# Editing a minibinder against a plant protease inhibitor

The target is a protease inhibitor from Mesangiospermae.

Target sequence: MSSECHGKNAWPELVGTNGEYAASVIEKENTSVDAVVILDGIPVTADFRCDRVRVRVDRNGIVVKVPTIG

Starting binder sequence: SNQMQQFINALKVIRDMNFSKDIILRMAKILRSYARKFMDSERDRLIVVSALNRLIEKVDKAKSQKEIKKALQDAIDFLEKQ

Modelled complex:
């Protein structure tokens, strides 16, 4: 059992919602993370962070992947 | 668009200067806030905010000025293709 990342770590319910709205829900539900909206398909750093949730959106700003800590 | 080109131009100036990592992170966050508040096009705003979020990740992790300049060039290249 890992103790490095605290709180809720995945938001499958946010797929299909507006990315800015999703980011705000994520930060309210886990105050230890920053939620960052990123267009799906652009390359990002390969590291893992407990304080980050990437919110992958299509060009209409709609969440297309389950947001997770990483 | 004219607003998109303004962000591209700002990033080019930052790339060509020898700012510290901390200053570049602050400048990228300021540009992101400006895009959120003042860009007219929702499409272009999403593109710029995404590019800046990626830039912030890369610069935060960067270990050298070479890596920082590459991160800035990658952001410029991405925006120029839009």
């Amino acid at each position: 059992m890992s103790s490095e990342c605290h709180g809720k770590n995945a938001w499958p319910e946010l797929v299909g919602t507006n990315g800015e709205y999703a980011a705000s829900v994520i930060e309210k539900e886990n105050t230890s993370v920053d939620a960052v909206v990123i267009l799906d398909g652009i390359p990002v750093t390969a590291d893992f962070r407990c304080d980050r949730v990437r919110v992958r959106v299509d060009r209409n700003g709609i969440v297309v992947k389950v947001p997770t800590i990483g | 668009s004219n607003q998109m080109q303004q962000f591209i131009n700002a990033l080019k100036v930052i790339r060509d200067m020898n700012f510290s990592k901390d200053i570049i992170l602050r400048m990228a966050k300021i540009l992101r806030s400006y895009a959120r508040k003042f860009m007219d096009s929702e499409r272009d705003r999403l593109i710029v905010v995404s590019a800046l979020n990626r830039l912030i990740e890369k610069v935060d992790k960067a270990k050298s000025q070479k890596e920082i300049k590459k991160a800035l060039q990658d952001a410029i290249d991405f925006l120029e293709k839009q």

All structures and outcomes here are computed predictions, not experimental measurements.

## Arg26Phe/Met27Arg/Phe38Tyr

The starting binder is our first template, the design being edited. These three helix 2 residues make no steady target contact. Predicted affinity falls sharply. The replacements make none either, but binder Glu57 stops packing against target Arg52. The harm may be indirect, perhaps through the binder's fold, and the template stays.

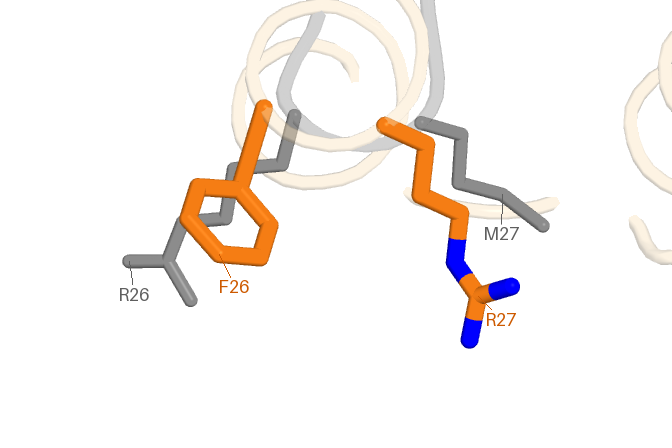
Arg26Phe/Met27Arg, with old side chains gray and new ones orange; target residues, otherwise blue, are too distant to appear. Only one of the repeated predictions is pictured each time, with dashes for its possible hydrogen bonds; the description keeps to bonds found in a majority of the models.

## Arg43Lys/Ile47Pro/Asp60Ser

On binder helix 3, Arg43 sits near the like-charged target Arg59, Ile47 grazes target Leu39 and Arg59, and Asp60 forms a salt bridge with target Arg49. Bearing these edits, the binder is predicted to bind less strongly. Pro47 rests against target Leu39, while Lys43 and Ser60 lack steady partners. The lost bridge could be responsible, as could proline's tendency to disrupt helices.

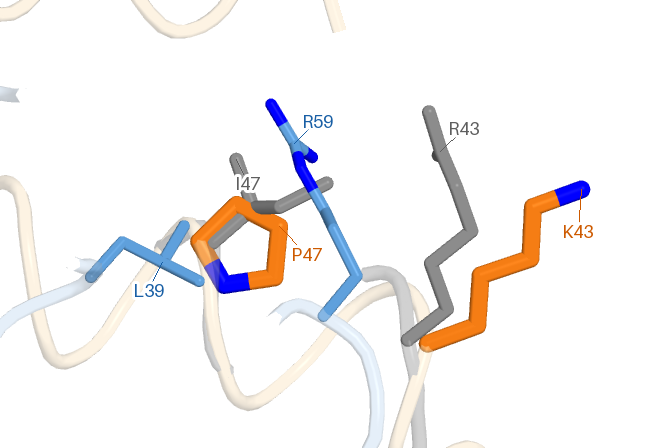
Ile47Pro/Arg43Lys beside target Leu39 and Arg59.

## Leu46Lys/Arg54Lys

Also on helix 3, Leu46 nestles among target Leu39, Val57 and Arg59. Binder Arg54 lies against target Ile42 and Pro43, hydrogen-bonding to the latter's backbone. The pair of edits is modelled as strongly affinity-reducing. No reliable binding pose emerges, plausibly because Lys46 brings positive charge into a greasy site beside an arginine.

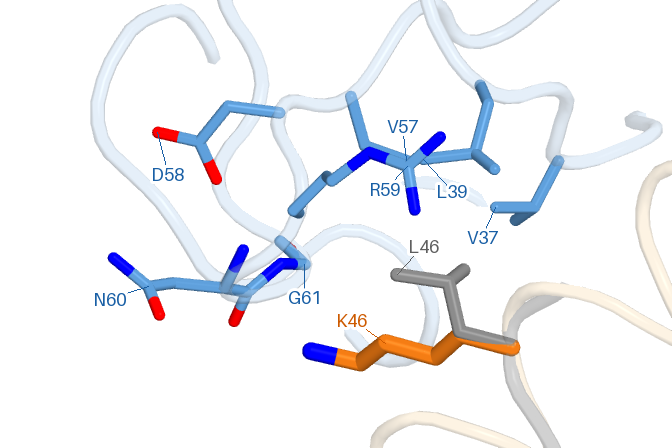
Leu46Lys overlaid on the template's pose, near target Leu39, Val57 and Arg59.

## Arg43Lys/Glu57Asn/Lys61Asn

Binder Glu57 forms salt bridges with target Arg52 and Arg54 and hydrogen-bonds to target Thr45. One turn along, Lys61 touches target Thr45 and Asp47, while Arg43 neighbours target Arg59. Given these edits, expected binding is greatly diminished. The binder cannot be placed with confidence. Neutral asparagine cannot replace Glu57's charge pairing, a likely contributor.

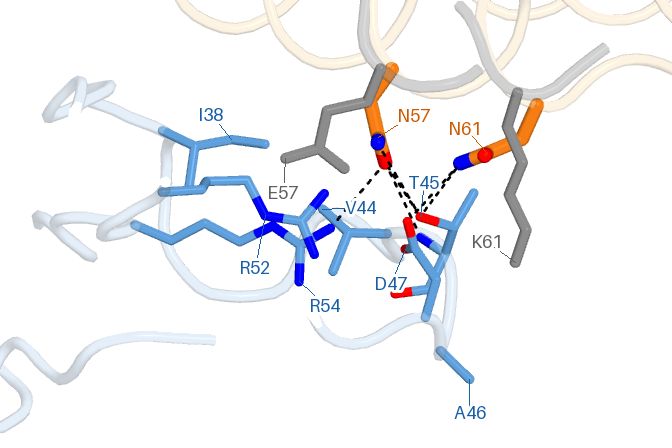
Glu57Asn/Lys61Asn among target Thr45, Asp47, Arg52 and Arg54.

## Arg43Glu/Asp60Gln

This variant reverses the charge facing target Arg59 and neutralizes the partner of target Arg49. Computed affinity drops below the template's. Binder Glu43 only brushes Arg59, and Gln60 holds no steady contact, so a salt bridge seems to be surrendered for little return.

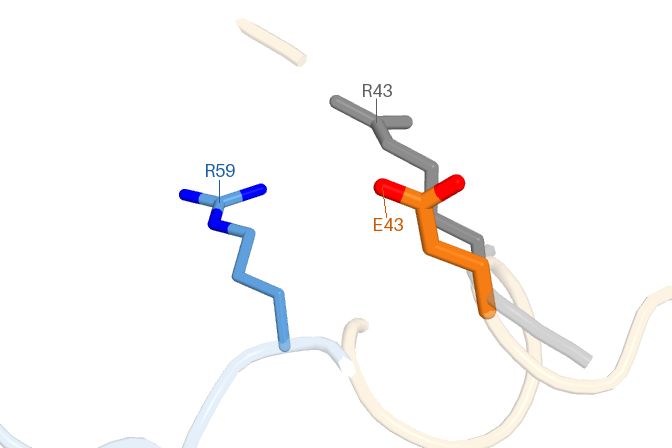
Arg43Glu beside target Arg59.

## Leu46Glu/Arg54Lys/Glu57Tyr

These edits replace the leucine against target Leu39, the arginine over target Ile42, and the glutamate paired with target Arg52 and Arg54. So edited, the binder is predicted to bind far less strongly. Its pose is uncertain. Charging a hydrophobic contact and removing a paired charge could each be costly.

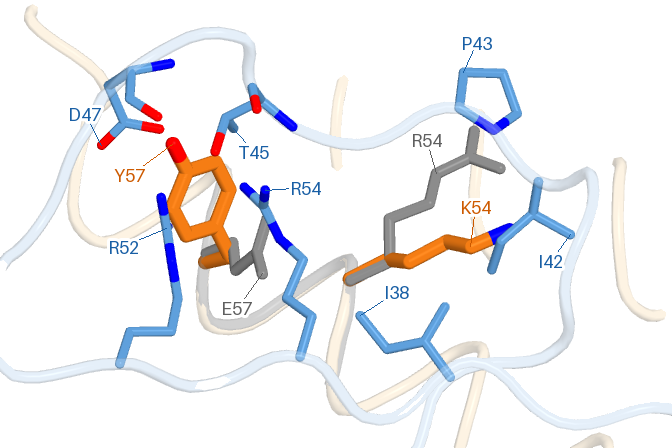
Glu57Tyr/Arg54Lys overlaid on the template's pose, near target Ile42, Thr45, Arg52 and Arg54.

## Ile47Val/Asp60Glu

Binder Ile47, lightly touching target Leu39 and Arg59, gets shorter; Asp60, paired with target Arg49, gets longer. The prediction marks these edits as affinity-reducing. Both the light touches and the salt bridge persist, so the contacts do not explain the loss.

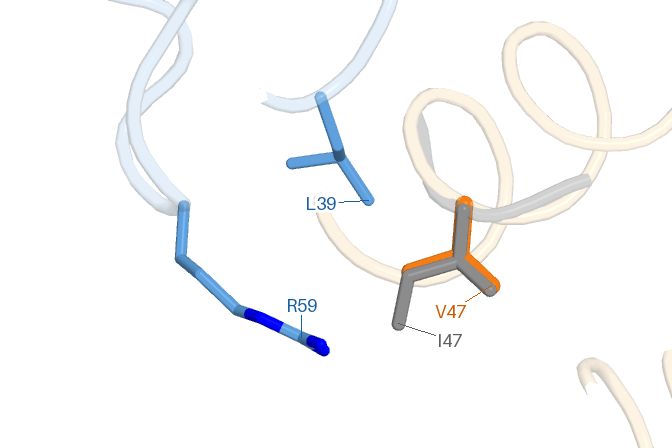
Ile47Val beside target Leu39 and Arg59.

## Leu46Phe/Arg54Glu

An aromatic ring replaces the leucine against target Leu39, Val57 and Arg59, and an acid replaces the arginine against target Ile42 and Pro43. With these edits, much weaker binding is expected. No dependable pose results. Phenylalanine may be too bulky here, although its effect cannot be separated from the charge reversal.

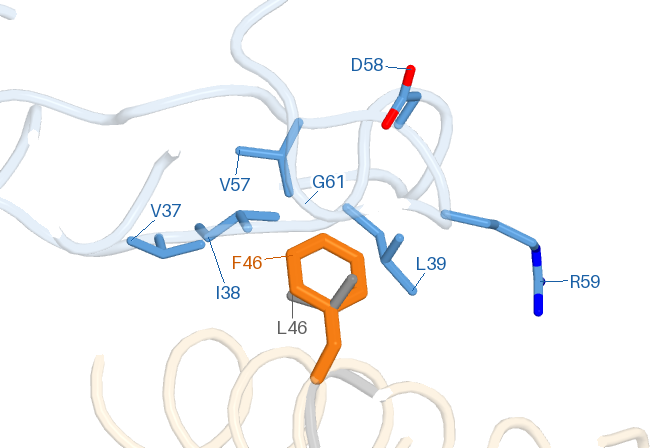
Leu46Phe overlaid on the template's pose, near target Leu39, Val57 and Arg59.

## Ser50Met/Lys58His

Midway along helix 3, Ser50 fits against target Ile38 and Leu39 and hydrogen-bonds to the Leu39 backbone. Binder Lys58 skims target Thr45. Predicted affinity is far below the template's. The complex is poorly defined, perhaps because methionine needs more room and lacks serine's hydroxyl.

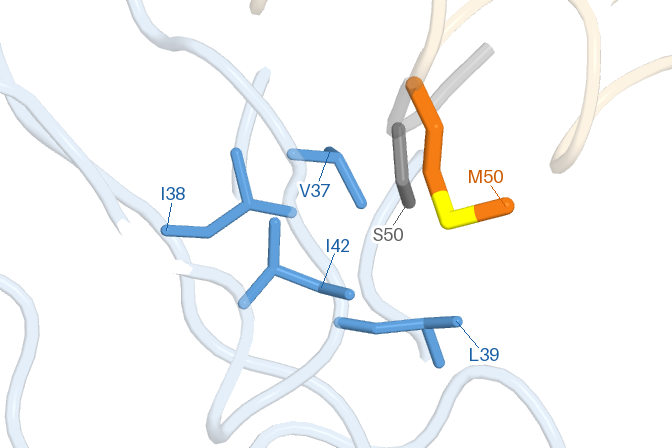
Ser50Met beside target Val37, Ile38, Leu39 and Ile42.

## Arg54Tyr/Glu57Asp/Gln82Glu

Binder Arg54 covers target Ile42 and Pro43, Glu57 engages target Thr45, Arg52 and Arg54, and the terminal Gln82 hydrogen-bonds to target Arg59. Carrying these edits, the binder is modelled as binding much less strongly. No trustworthy arrangement appears. Aspartate keeps the charge but may fall short of Glu57's partners; the other edits could also contribute.

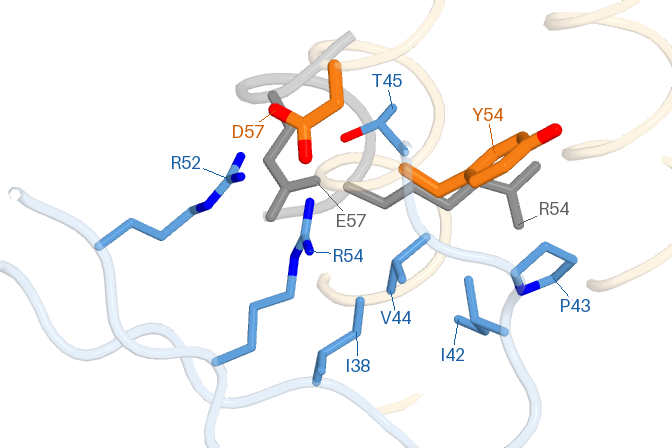
Glu57Asp/Arg54Tyr among target Ile42, Pro43, Thr45, Arg52 and Arg54.

## Phe7Tyr/Arg54Thr/Lys61Leu

Phe7, in binder helix 1, has no steady target contact. Binder Arg54 meets target Ile42 and Pro43, and Lys61 meets target Thr45 and Asp47. The combination is computed to be affinity-enhancing and becomes the template.

Thr54 keeps the Ile42 contact but gives up Pro43, Leu61 keeps lysine's partners, and Tyr7 stays off the interface. The hydrogen bond to Pro43 thus appears dispensable. Shorter, uncharged side chains may pack more cheaply near this arginine-rich surface, though no single edit can take the credit.

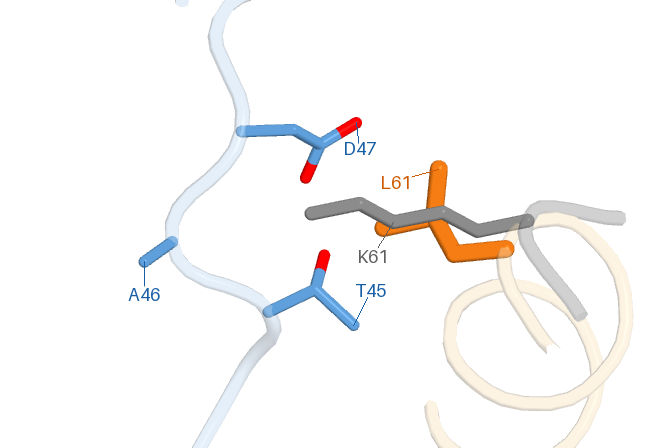
Lys61Leu beside target Thr45, Ala46 and Asp47.

## Glu42Lys/Arg43Tyr

In helix 3, Glu42 has no steady target partner, and Arg43 still faces target Arg59. Given these edits, expected binding is diminished, and the template stays. Tyr43 packs against and hydrogen-bonds to Arg59, while Lys42 remains unengaged. Elsewhere, binder Ser50 and Thr54 lose their packing with target Leu39 and Ile42, respectively, and binder Gln82 loses its hydrogen bond. These losses may outweigh the local gain.

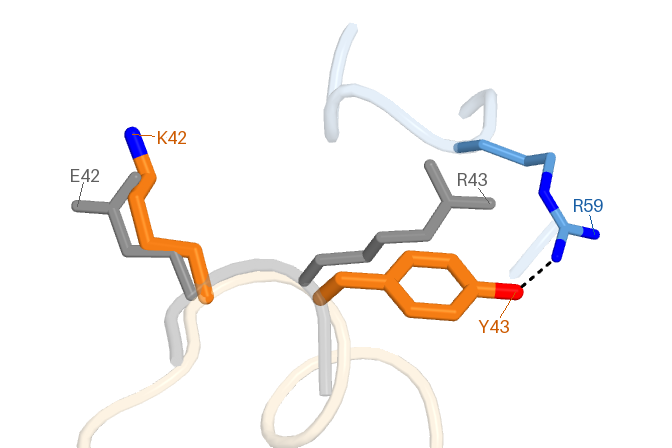
Arg43Tyr/Glu42Lys with target Arg59.

## Met4Lys/Arg36Asn/Arg43Tyr

The arginine facing target Arg59 again becomes tyrosine, now alongside edits to Met4 in helix 1 and Arg36 in helix 2, neither a steady contact. Predicted affinity improves, making this the template.

Tyr43 leans on target Arg59, Lys4 and Asn36 stay off the interface, and binder Gln82 again loses its hydrogen bond. Relief of charge repulsion may help, but tyrosine's opposite outcomes in different company suggest that the accompanying edits matter.

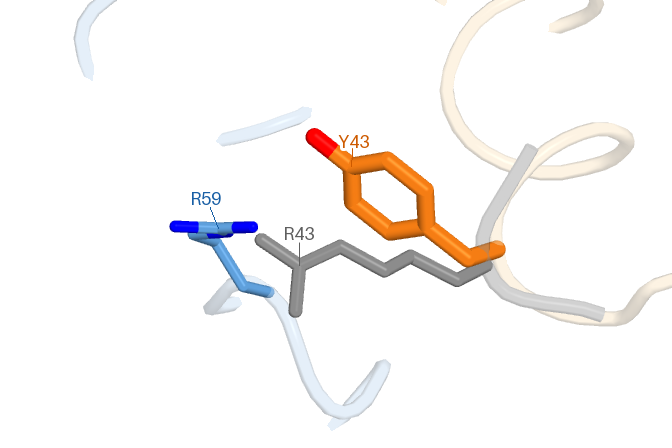
Arg43Tyr beside target Arg59.

## Asn18Asp/Ser50Asp/Asn53Lys

Binder Asn18 is a loop residue without steady target contact. Ser50 hydrogen-bonds to the backbone of target Leu39, and Asn53 to that of target Val37 while touching target Val36 and Ile38. Bearing these edits, the binder is expected to bind far more weakly. Its placement becomes unreliable. Larger, charged groups probably suit this close approach to the backbone poorly.

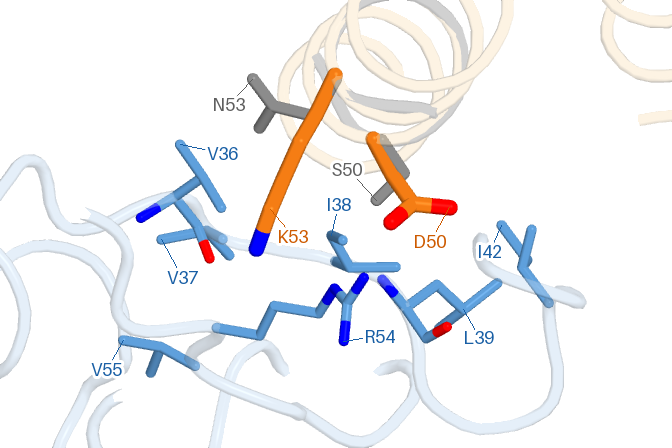
Ser50Asp/Asn53Lys overlaid on the template's pose, along target Val36, Val37, Ile38 and Leu39.

## Ser20Asp/Thr54Ile

Ser20 lies in a binder loop with no steady target contact, while Thr54 now touches target Ile38 and Ile42. These edits are predicted to enhance affinity and are carried forward. Ile54 keeps both partners, Asp20 remains unengaged, and binder Leu46 regains packing against target Leu39. Isoleucine, branched like threonine but nonpolar, plausibly matches the target's isoleucines better, although Asp20 may contribute.

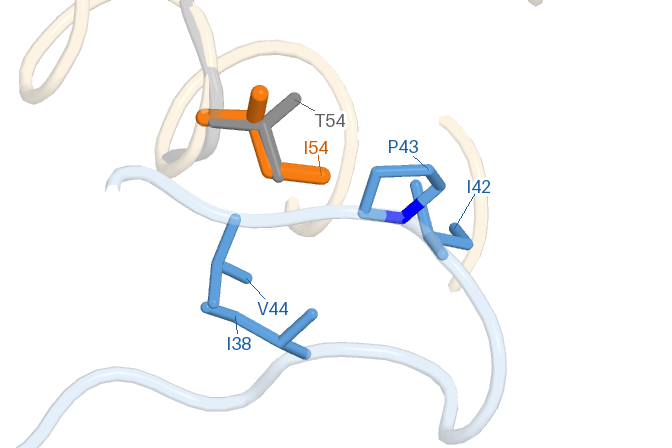
Thr54Ile beside target Ile38, Ile42, Pro43 and Val44.

## Leu46Asn/Ile54Phe

Binder Leu46 sits among target Leu39, Val57 and Arg59, and Ile54 against target Ile38 and Ile42. Given these edits, expected binding is greatly reduced, so the template stands. No convincing pose is found. Asparagine may sacrifice hydrophobic packing, and phenylalanine may crowd its site.

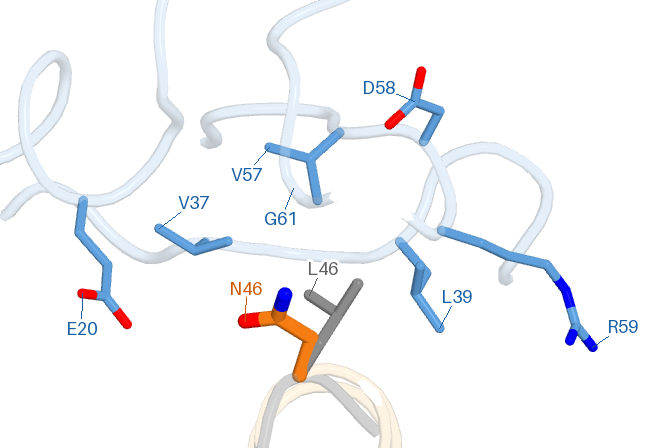
Leu46Asn near target Leu39, Val57 and Arg59.

## The final design and what the target wants

The best design carries Met4Lys/Phe7Tyr/Ser20Asp/Arg36Asn/Arg43Tyr/Arg54Ile/Lys61Leu. It is predicted to bind far better than the starting binder, with a confidently modelled interface.

Final sequence: SNQKQQYINALKVIRDMNFDKDIILRMAKILRSYANKFMDSEYDRLIVVSALNILIEKVDLAKSQKEIKKALQDAIDFLEKQ

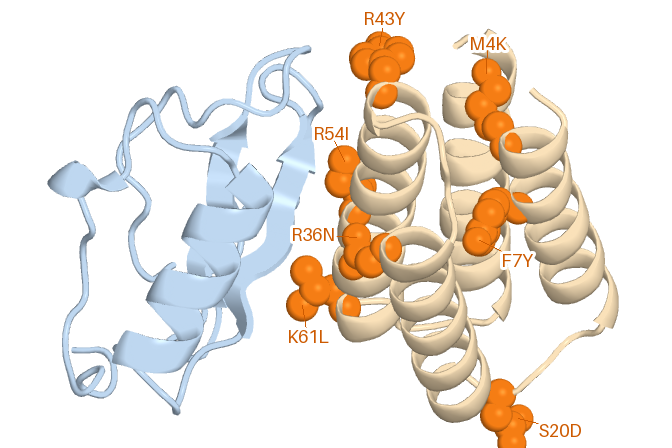
The final complex, with the target pale blue, the binder pale orange and side chains that differ from the start as orange spheres.

The predictions favor an interface carried by binder helix 3. Its hydrophobic part suits medium-sized aliphatic side chains: Leu46 against target Leu39 and Val57, and Ile54 against target Ile38 and Ile42, with Phe78 from helix 4 also touching Ile42. Between positions 46 and 54, small neutral Ser50 and Asn53 hydrogen-bond to the backbone of a target strand.

Farther along, they favor acids facing arginines: Glu57 with target Arg52 and Arg54, and Asp60 with target Arg49. Nearby, Leu61 covers target Thr45 and Asp47. At the helix's other end, binder Arg45 pairs with target Glu20, and Tyr43 packs against and hydrogen-bonds to target Arg59, though its benefit appears to depend on context.

The predictions disfavor variants with polar or aromatic residues at binder position 46, larger or charged ones at 50 and 53, aromatics at 54, proline within helix 3, or replacements for Glu57 or Asp60, even conservative ones. Because every variant combines edits, each of these preferences remains an inference.